Designing a nanobody against a cytidyltransferase-like protein

This site poses a problem of mixed chemistry: charged and greasy side chains lie close together across helix, strand and loop. A binder must cover the greasy ones without leaving buried charges unpaired. The target is a bacterial cytidyltransferase-like domain-containing protein, and the binder is a nanobody. Every structure, gain and loss here is computed rather than measured.

Target: MSENILVVGVFDLFHVGHLTLLEKSKALGDKLFIIVNGDKMTGEYKRTPYINENDRKRLIEALDIVDEAVISNEFDIKPYIEQFNITKIVHGDDWELNSYMEQIRCTPEYLAAQGCEIVMLPYTQGISTSALIKQIKQS

Starting nanobody: QVQLVESGGGLVQSGDSLRLSCTASGRTSSIVFMGWYRQAPGKRRELVADISRSGNAGYADSVKGRFTISRDNTKDTVYLQMNSLKPEDTAVYYCNAMVAKETDTYWGKGTQVTVSS

In silico complex, binder last:
Amino acid sequence: MSENILVVGVFDLFHVGHLTLLEKSKALGDKLFIIVNGDKMTGEYKRTPYINENDRKRLIEALDIVDEAVISNEFDIKPYIEQFNITKIVHGDDWELNSYMEQIRCTPEYLAAQGCEIVMLPYTQGISTSALIKQIKQS
Amino acid sequence: QVQLVESGGGLVQSGDSLRLSCTASGRTSSIVFMGWYRQAPGKRRELVADISRSGNAGYADSVKGRFTISRDNTKDTVYLQMNSLKPEDTAVYYCNAMVAKETDTYWGKGTQVTVSS
């Protein structure tokens, strides 16, 4: 049976750290699906991305390891878990698991019913978008 | 199963270099990534550098330009060359390997790196 992997993220100023996360995620299964957090959602809890959501999605879709990407401005990802028959949701281990489940509006009971689990990869790496911005502003 | 053995840690002065090695054994043909993580007292374990089987390397911002990861697939070994060491690099350094289709990754026992001022 297909192992369908989901990764959710902003992917602003796409860099090799993002790519490595997606490569590791693809290596966990057969198909890789991406939710690109939309500009409105991201701007409300973080900062407005520098690259608009449609361009961020297009960049992600250009990767041969990505099977499909969608834009969402909703924290609740349950519709996509069901639509794509997701079996693993991958996130970095820099988040506490229960806090992440709350952010995506998923309970352990719901995930078990869907045959879906969250996989926490040992990930906190990458080019910091903030550090890159500071470097550009100082040059 | 995969076993990882680190070596090369030690006590050095600020500005010195060290080279860490990690050799994998067991079912190594399916290893897709190898890398180094570190954990300082009271802090979370953090990625330092990783490298794919094809040689694509990634680095944490704090070590970029000072550390270099490399991989010898014929020996199933990864190396971390650490130049211009700073006291904030003091940590236990752990080797990690990711195997295709396996949810859990493999960890070594760690090697201590201590950088005195």
């Amino acid at each position: 049976m297909s192992e369908n992997i989901l990764v959710v993220g902003v992917f602003d100023l796409f860099h090799v750290g993002h790519l490595t996360l997606l490569e590791k995620s693809k290596a966990l299964g057969d198909k890789l699906f991406i939710i690109v957090n939309g500009d409105k959602m991201t701007g409300e809890y973080k900062r407005t991305p520098y690259i608009n959501e449609n361009d961020r999605k297009r960049l992600i879709e250009a990767l041969d390891i990505v099977d499909e990407a969608v834009i969402s401005n909703e924290f609740d990802i349950k519709p996509y878990i069901e639509q794509f028959n997701i079996t693993k949701i991958v996130h970095g281990d820099d988040w506490e698991l229960n806090s992440y489940m709350e952010q995506i509006r998923c309970t352990p009971e719901y995930l078990a019913a869907q045959g879906c689990e969250i996989v926490m990869l040992p990930y906190t790496q990458g080019i910091s978008t903030s550090a890159l911005i500071k470097q550009i502003k100082q040059s | 199963q995969v076993q990882l053995v680190e070596s090369g840690g030690g006590l050095v002065q600020s500005g010195d270099s060290l080279r860490l090695s990690c050799t994998a054994s067991g079912r190594t043909s399916s290893i897709v990534f190898m890398g180094w993580y570190r954990q300082a007292p009271g802090k979370r374990r953090e990625l330092v550098a990783d490298i794919s089987r094809s040689g694509n390397a990634g680095y944490a911002d704090s070590v970029k330009g000072r550390f270099t990861i490399s991989r010898d697939n014929t020996k199933d070994t990864v190396y971390l060359q650490m130049n211009s060491l700073k006291p904030e690099d003091t940590a236990v350094y752990y080797c990690n390997a990711m195997v295709a289709k396996e949810t859990d990754t493999y960890w070594g026992k760690g090697t201590q790196v201590t950088v005195s001022s």

Numbering is sequential along each chain, not by an antibody scheme. Swapped residues belong to the binder, and the residues they touch belong to the target. Each design modifies the incumbent, the best so far, and is compared with it.

Design 1. F33 in CDR1 rests on the target's helical T20, E23 and K24, D50 in CDR2 salt-bridges K24, and M98 in CDR3 lies against K24 and L28. Which way does affinity move with F33L, D50W and M98A? Prediction: sharply downward. No reliable pose emerges, perhaps because K24 loses both its charge partner and some nonpolar cover.

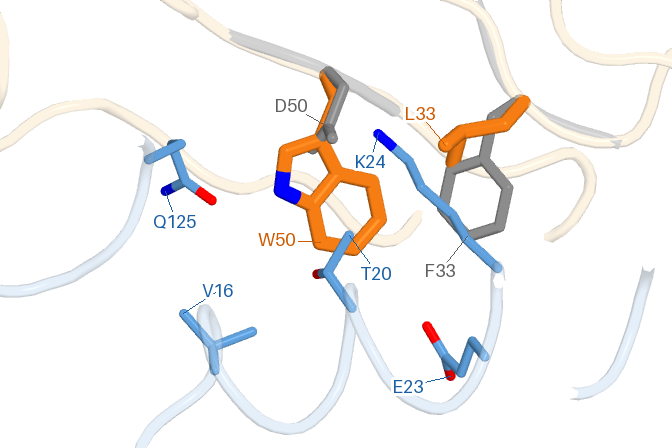
D50W and F33L, laid onto the incumbent's pose near T20, E23 and K24, with old side chains gray, new ones orange and target residues blue. These views use one predicted model apiece and draw its polar contacts as dashes; the description keeps to bonds found in a majority of the models.

Design 2. In CDR2, G58 grazes Q125, and Y59 grazes Q125 and G126. T103 in CDR3 sits on V119. Do G58K, Y59W and T103R favour binding or disfavour it? Prediction: they strongly disfavour it. The placement becomes uncertain, and any of these enlargements could be responsible.

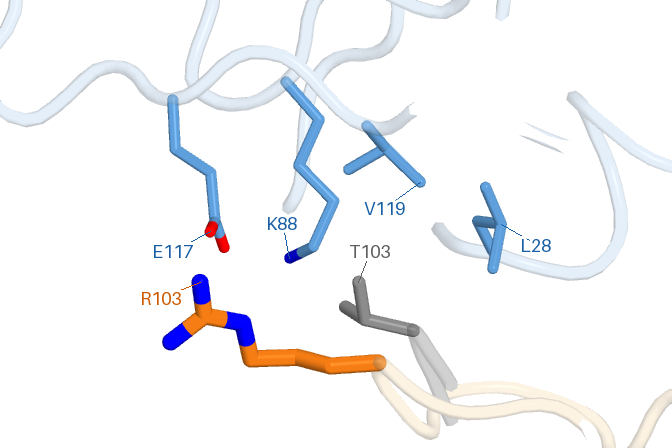
T103R, laid onto the incumbent's pose near K88, E117 and V119.

Design 3. D50 pairs with K24, Y59 skims the target, and T103 touches V119. Do D50T, Y59F and T103A strengthen the hold? Prediction: no, it gets much weaker. There is no dependable complex, and neutral threonine's inability to form the salt bridge may contribute.

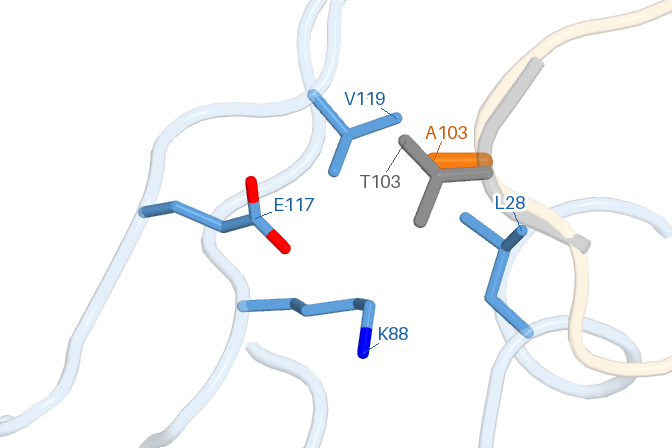
T103A beside K88, E117 and V119.

Design 4. F33 and D50 both meet K24. Do F33Y and D50T weaken binding? Prediction: yes, greatly. Again no pose is trustworthy. Tyrosine keeps the ring, so suspicion falls on the missing acid, though the added hydroxyl cannot be cleared.

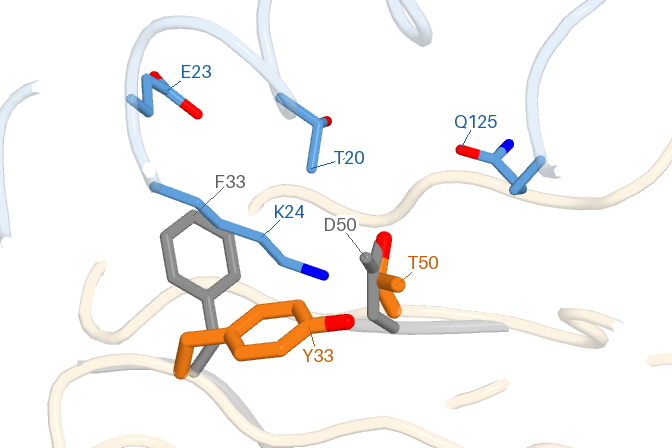
F33Y and D50T, laid onto the incumbent's pose near T20, E23 and K24.

Design 5. Alongside the D50 salt bridge, CDR2's N56 brushes E23 and Y59 brushes Q125 and G126. Would D50Y, N56F and Y59H hurt binding? Prediction: yes, badly. The binder finds no settled position, once more suggesting that K24 needs an acidic partner.

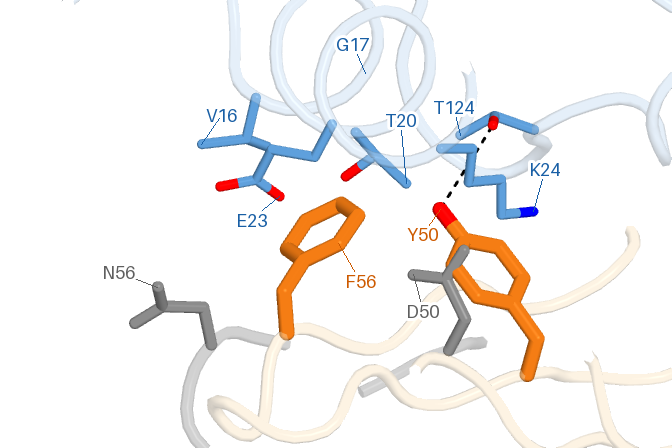
D50Y and N56F near T20, E23 and K24.

Design 6. V32 in CDR1 grazes A27, and F33 lies on the helix. K101 in CDR3 makes a backbone hydrogen bond with A27, touches G29 and salt-bridges D30. Does binding go down after V32F, F33Q and K101Y? Prediction: yes, steeply. Without a credible pose the cause is unclear, and the starting nanobody remains the incumbent.

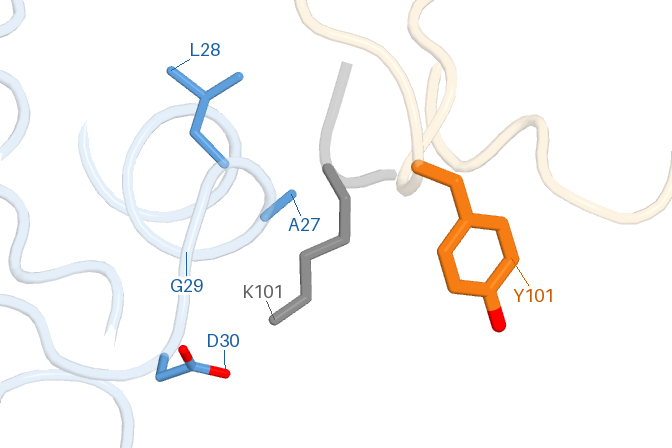
K101Y, laid onto the incumbent's pose near A27, G29 and D30.

Design 7. G58 hardly reaches Q125, K101 pairs with D30, and CDR3's T105 has no steady contact. Which way does affinity move with G58Y, K101Y and T105W? Prediction: upward. Y58 covers V16, G17 and I127, while W105 meets K24, L121 and P122. Y101 keeps the A27 backbone bond and hydrogen-bonds D30, and the binder's framework R44 gains a salt bridge to D93. Extra buried surface probably helps, though no swap earns sole credit. All three carry forward.

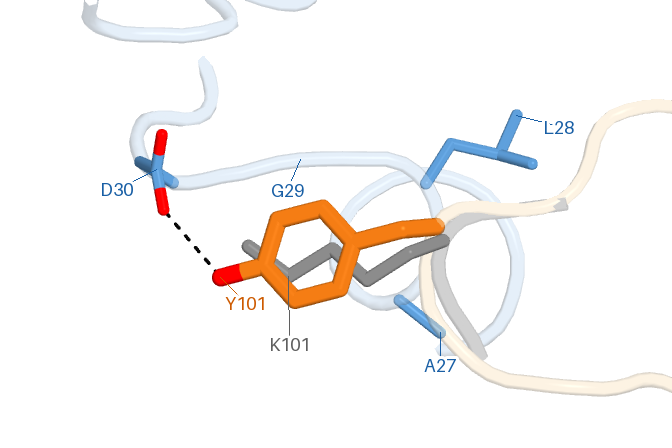
K101Y beside A27, G29 and D30.

Design 8. T103 now touches K88 and V119, and W105 lies against K24, L121 and P122. Do T103S and W105S favour binding or disfavour it? Prediction: they favour it. S103 stays on V119 and hydrogen-bonds E117, while S105 has no lasting contact and Y58 leaves I127. The new bond may outweigh those losses, and the tryptophan appears dispensable. Both serines join the incumbent.

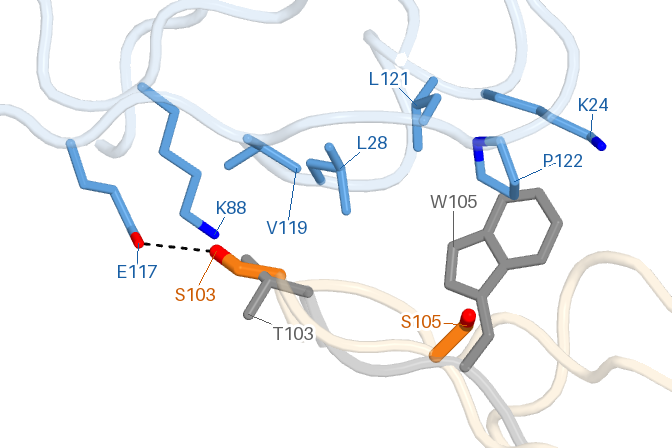
T103S and W105S near K24, E117, V119 and L121.

Design 9. F33 rests on E23 and K24, and Y58 on V16, G17 and T20. Do F33W and Y58N strengthen the hold? Prediction: no, it gets far weaker. No convincing pose remains to show why.

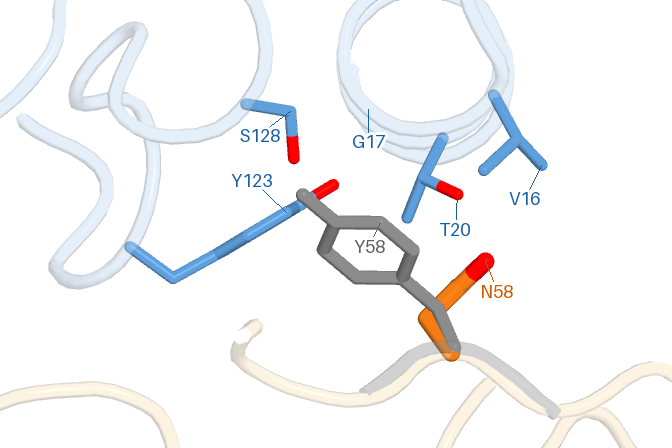
Y58N, laid onto the incumbent's pose near V16, G17 and T20.

Design 10. F33 and Y58 hold those same contacts, and CDR3's A100 skims A27. Do F33W, Y58N and A100R weaken binding? Prediction: no, they strengthen it. W33 spans T20, E23 and K24, and N58 hydrogen-bonds T20, although the binder's V32 eases off A27. Only A100R separates this from design 9, so it makes the difference in this setting. Yet R100 also just skims A27, and the contacts do not explain its effect. This becomes the incumbent.

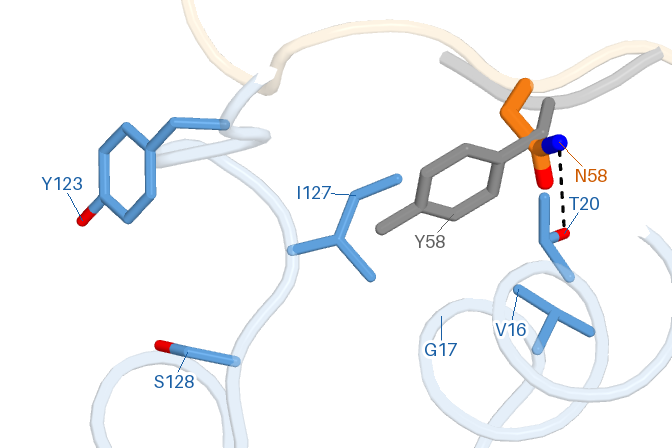
Y58N beside V16, G17 and T20.

Design 11. V32 and R100 graze A27. Y101 touches E3, G29 and D30 and hydrogen-bonds A27, D30 and K88. Would V32A, R100V and Y101W hurt binding? Prediction: yes, severely. The pose becomes unreliable, possibly through loss of the arginine or the tyrosine hydroxyl.

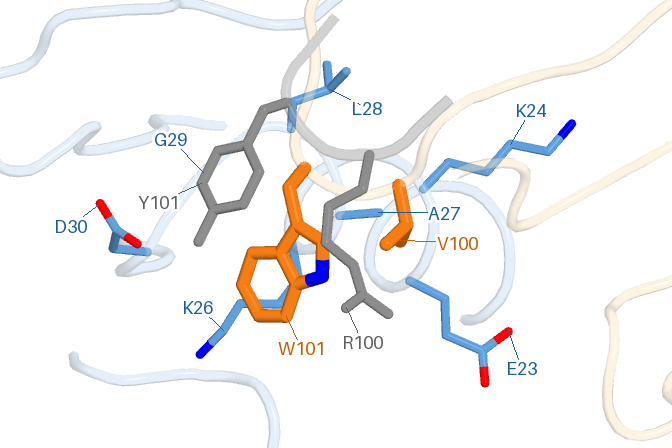
Y101W and R100V, laid onto the incumbent's pose near A27, G29 and D30.

Design 12. M98 lies against K24 and L28, and S103 bonds to E117 and touches V119. Does binding go down after M98W and S103D? Prediction: yes, a long way. No firm placement is found. Aspartate may repel E117, and rigid tryptophan may fit less well than flexible methionine.

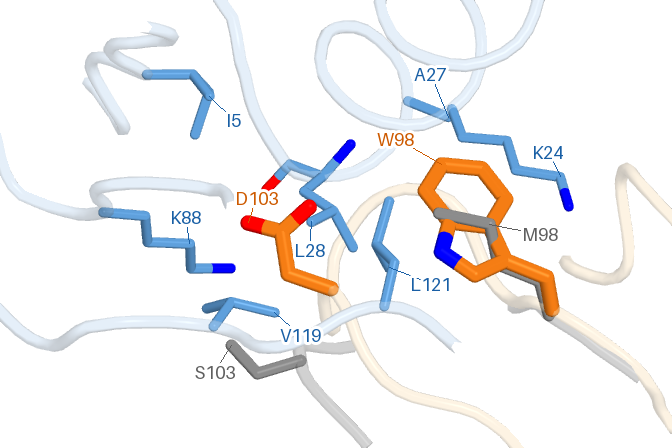
S103D and M98W, laid onto the incumbent's pose near K24, L28 and V119.

Design 13. N58 hydrogen-bonds T20, Y101 lies along the G29 and D30 loop, and S103 bonds to E117. Which way does affinity move with N58T, Y101S and S103R? Prediction: far downward. The complex is poorly defined, perhaps because several polar partnerships are disturbed at once.

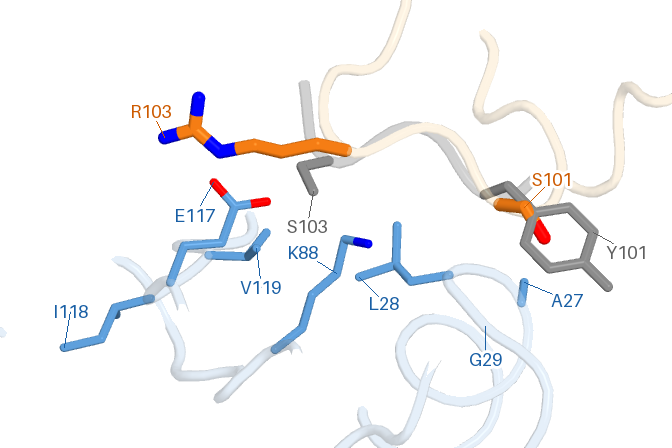
Y101S and S103R near A27, G29, E117 and V119.

Design 14. M98 reaches K24 and L28, while S103 meets E117 and V119. Do M98V and S103K favour binding or disfavour it? Prediction: they heavily disfavour it. K103 salt-bridges E117, but the shorter V98 misses L28. N58 also loosens against T20, and Y101 loses its bond to K88. The new charge pair seemingly cannot repay these losses.

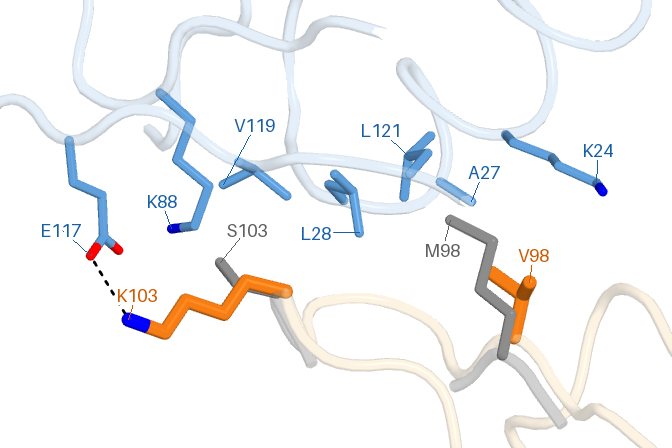
S103K and M98V near K24, L28, E117 and V119.

Design 15. N58 bonds to T20, and M98 covers K24 and L28. Do N58W and M98W strengthen the hold? Prediction: no, it weakens greatly. The binder shifts, putting W58 on T124 and Q125, and W98 on L28, V119 and L121. Despite fresh contacts from V32, W33 and R100, W33 leaves T20, Y101 loses its A27 backbone bond and S103 leaves V119. The added bulk probably pushes the interface out of register.

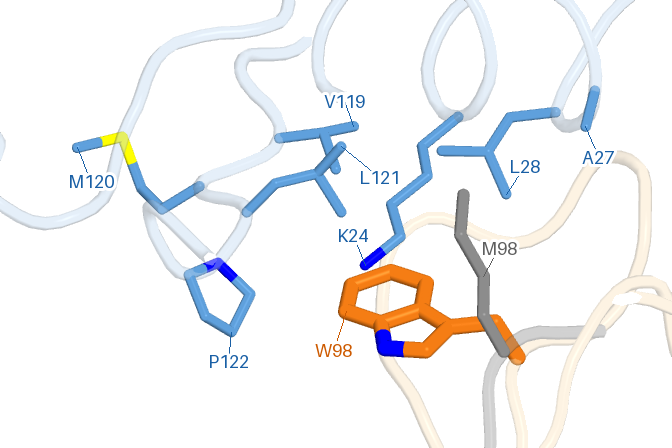
M98W near K24, L28, V119 and L121.

Design 16. Y101 hydrogen-bonds A27, D30 and K88, and S103 hydrogen-bonds E117. Do Y101F and S103R weaken binding? Prediction: yes, they do. F101 keeps the A27 bond and still lies on G29 and D30, but loses the other bonds and the E3 contact. R103 salt-bridges E117. The missing hydroxyl, the long side chain at 103, or both may be costly.

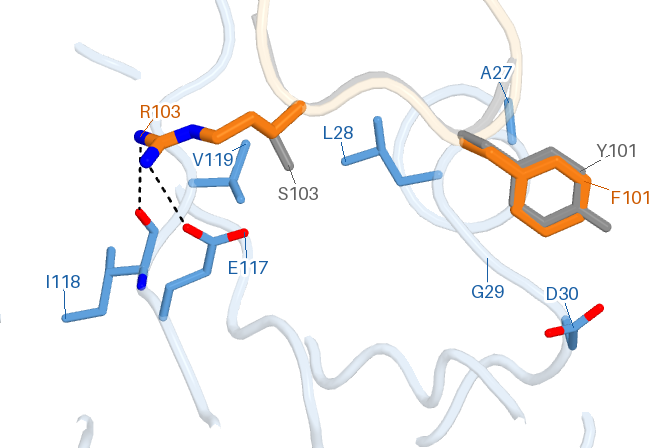
Y101F and S103R near A27, D30, E117 and V119.

Design 17. W33 spans T20, E23 and K24, R100 brushes A27, and S103 bonds to E117. Would W33F, R100K and S103T hurt binding? Prediction: yes, they would. F33 misses T20, K100 still only brushes A27, and T103 touches K88 and V119 without bonding E117. Y101 gains L28 but loses its K88 bond, and N58 loses its T20 bond. Even conservative swaps seem able to unravel the hydrogen bonding.

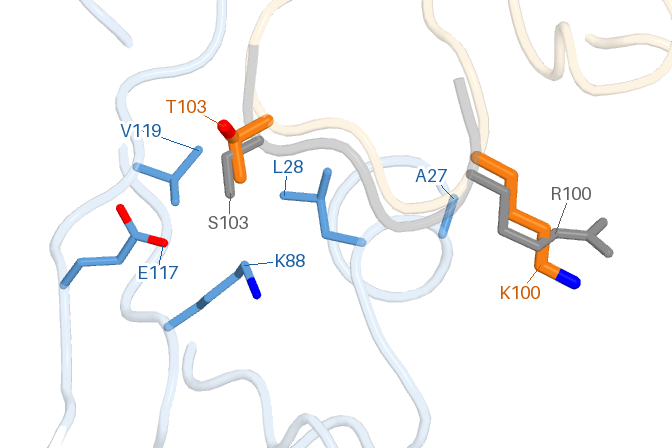
S103T and R100K near A27, K88, E117 and V119.

The best overall is design 10, predicted to bind far better than the start. It carries F33W, G58N, A100R, K101Y, T103S and T105S.

Final nanobody: QVQLVESGGGLVQSGDSLRLSCTASGRTSSIVWMGWYRQAPGKRRELVADISRSGNANYADSVKGRFTISRDNTKDTVYLQMNSLKPEDTAVYYCNAMVRYESDSYWGKGTQVTVSS

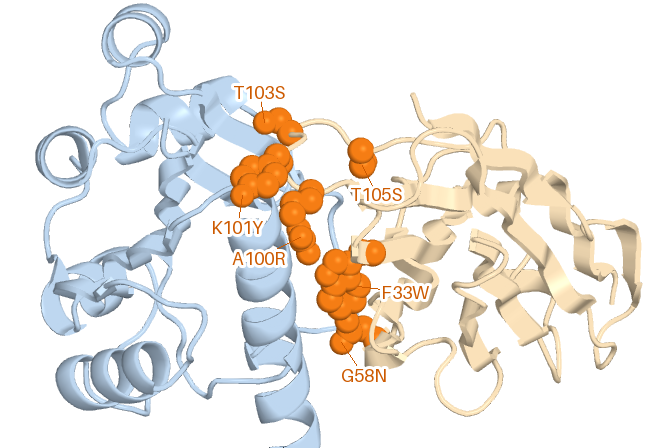
The whole final complex, target pale blue and binder pale orange, with side chains that differ from the start as orange spheres.

What does this target want? Along its helix, the predictions favour a broad ring at binder position 33 over T20, E23 and K24, an acid at 50 facing K24, and a flexible methionine at 98 reaching L28. Asparagine at 58 supplies a hydrogen bond to T20, but it and W33 succeed only alongside R100, whose role is unexplained. Tyrosine at 101 offers a ring and a hydroxyl to the loop around D30, and a small serine at 103 suits E117 and V119. Position 105 needs no bulk. The binder's framework contributes too, with R44 pairing with D93, Y37 and W107 resting on P122, and L47 on T124.

The predictions argue against removing the acid at 50, shrinking or enlarging 98, placing a charge at 103, or giving up the tyrosine at 101. Each was tried only with other swaps, so these cautions remain inferences.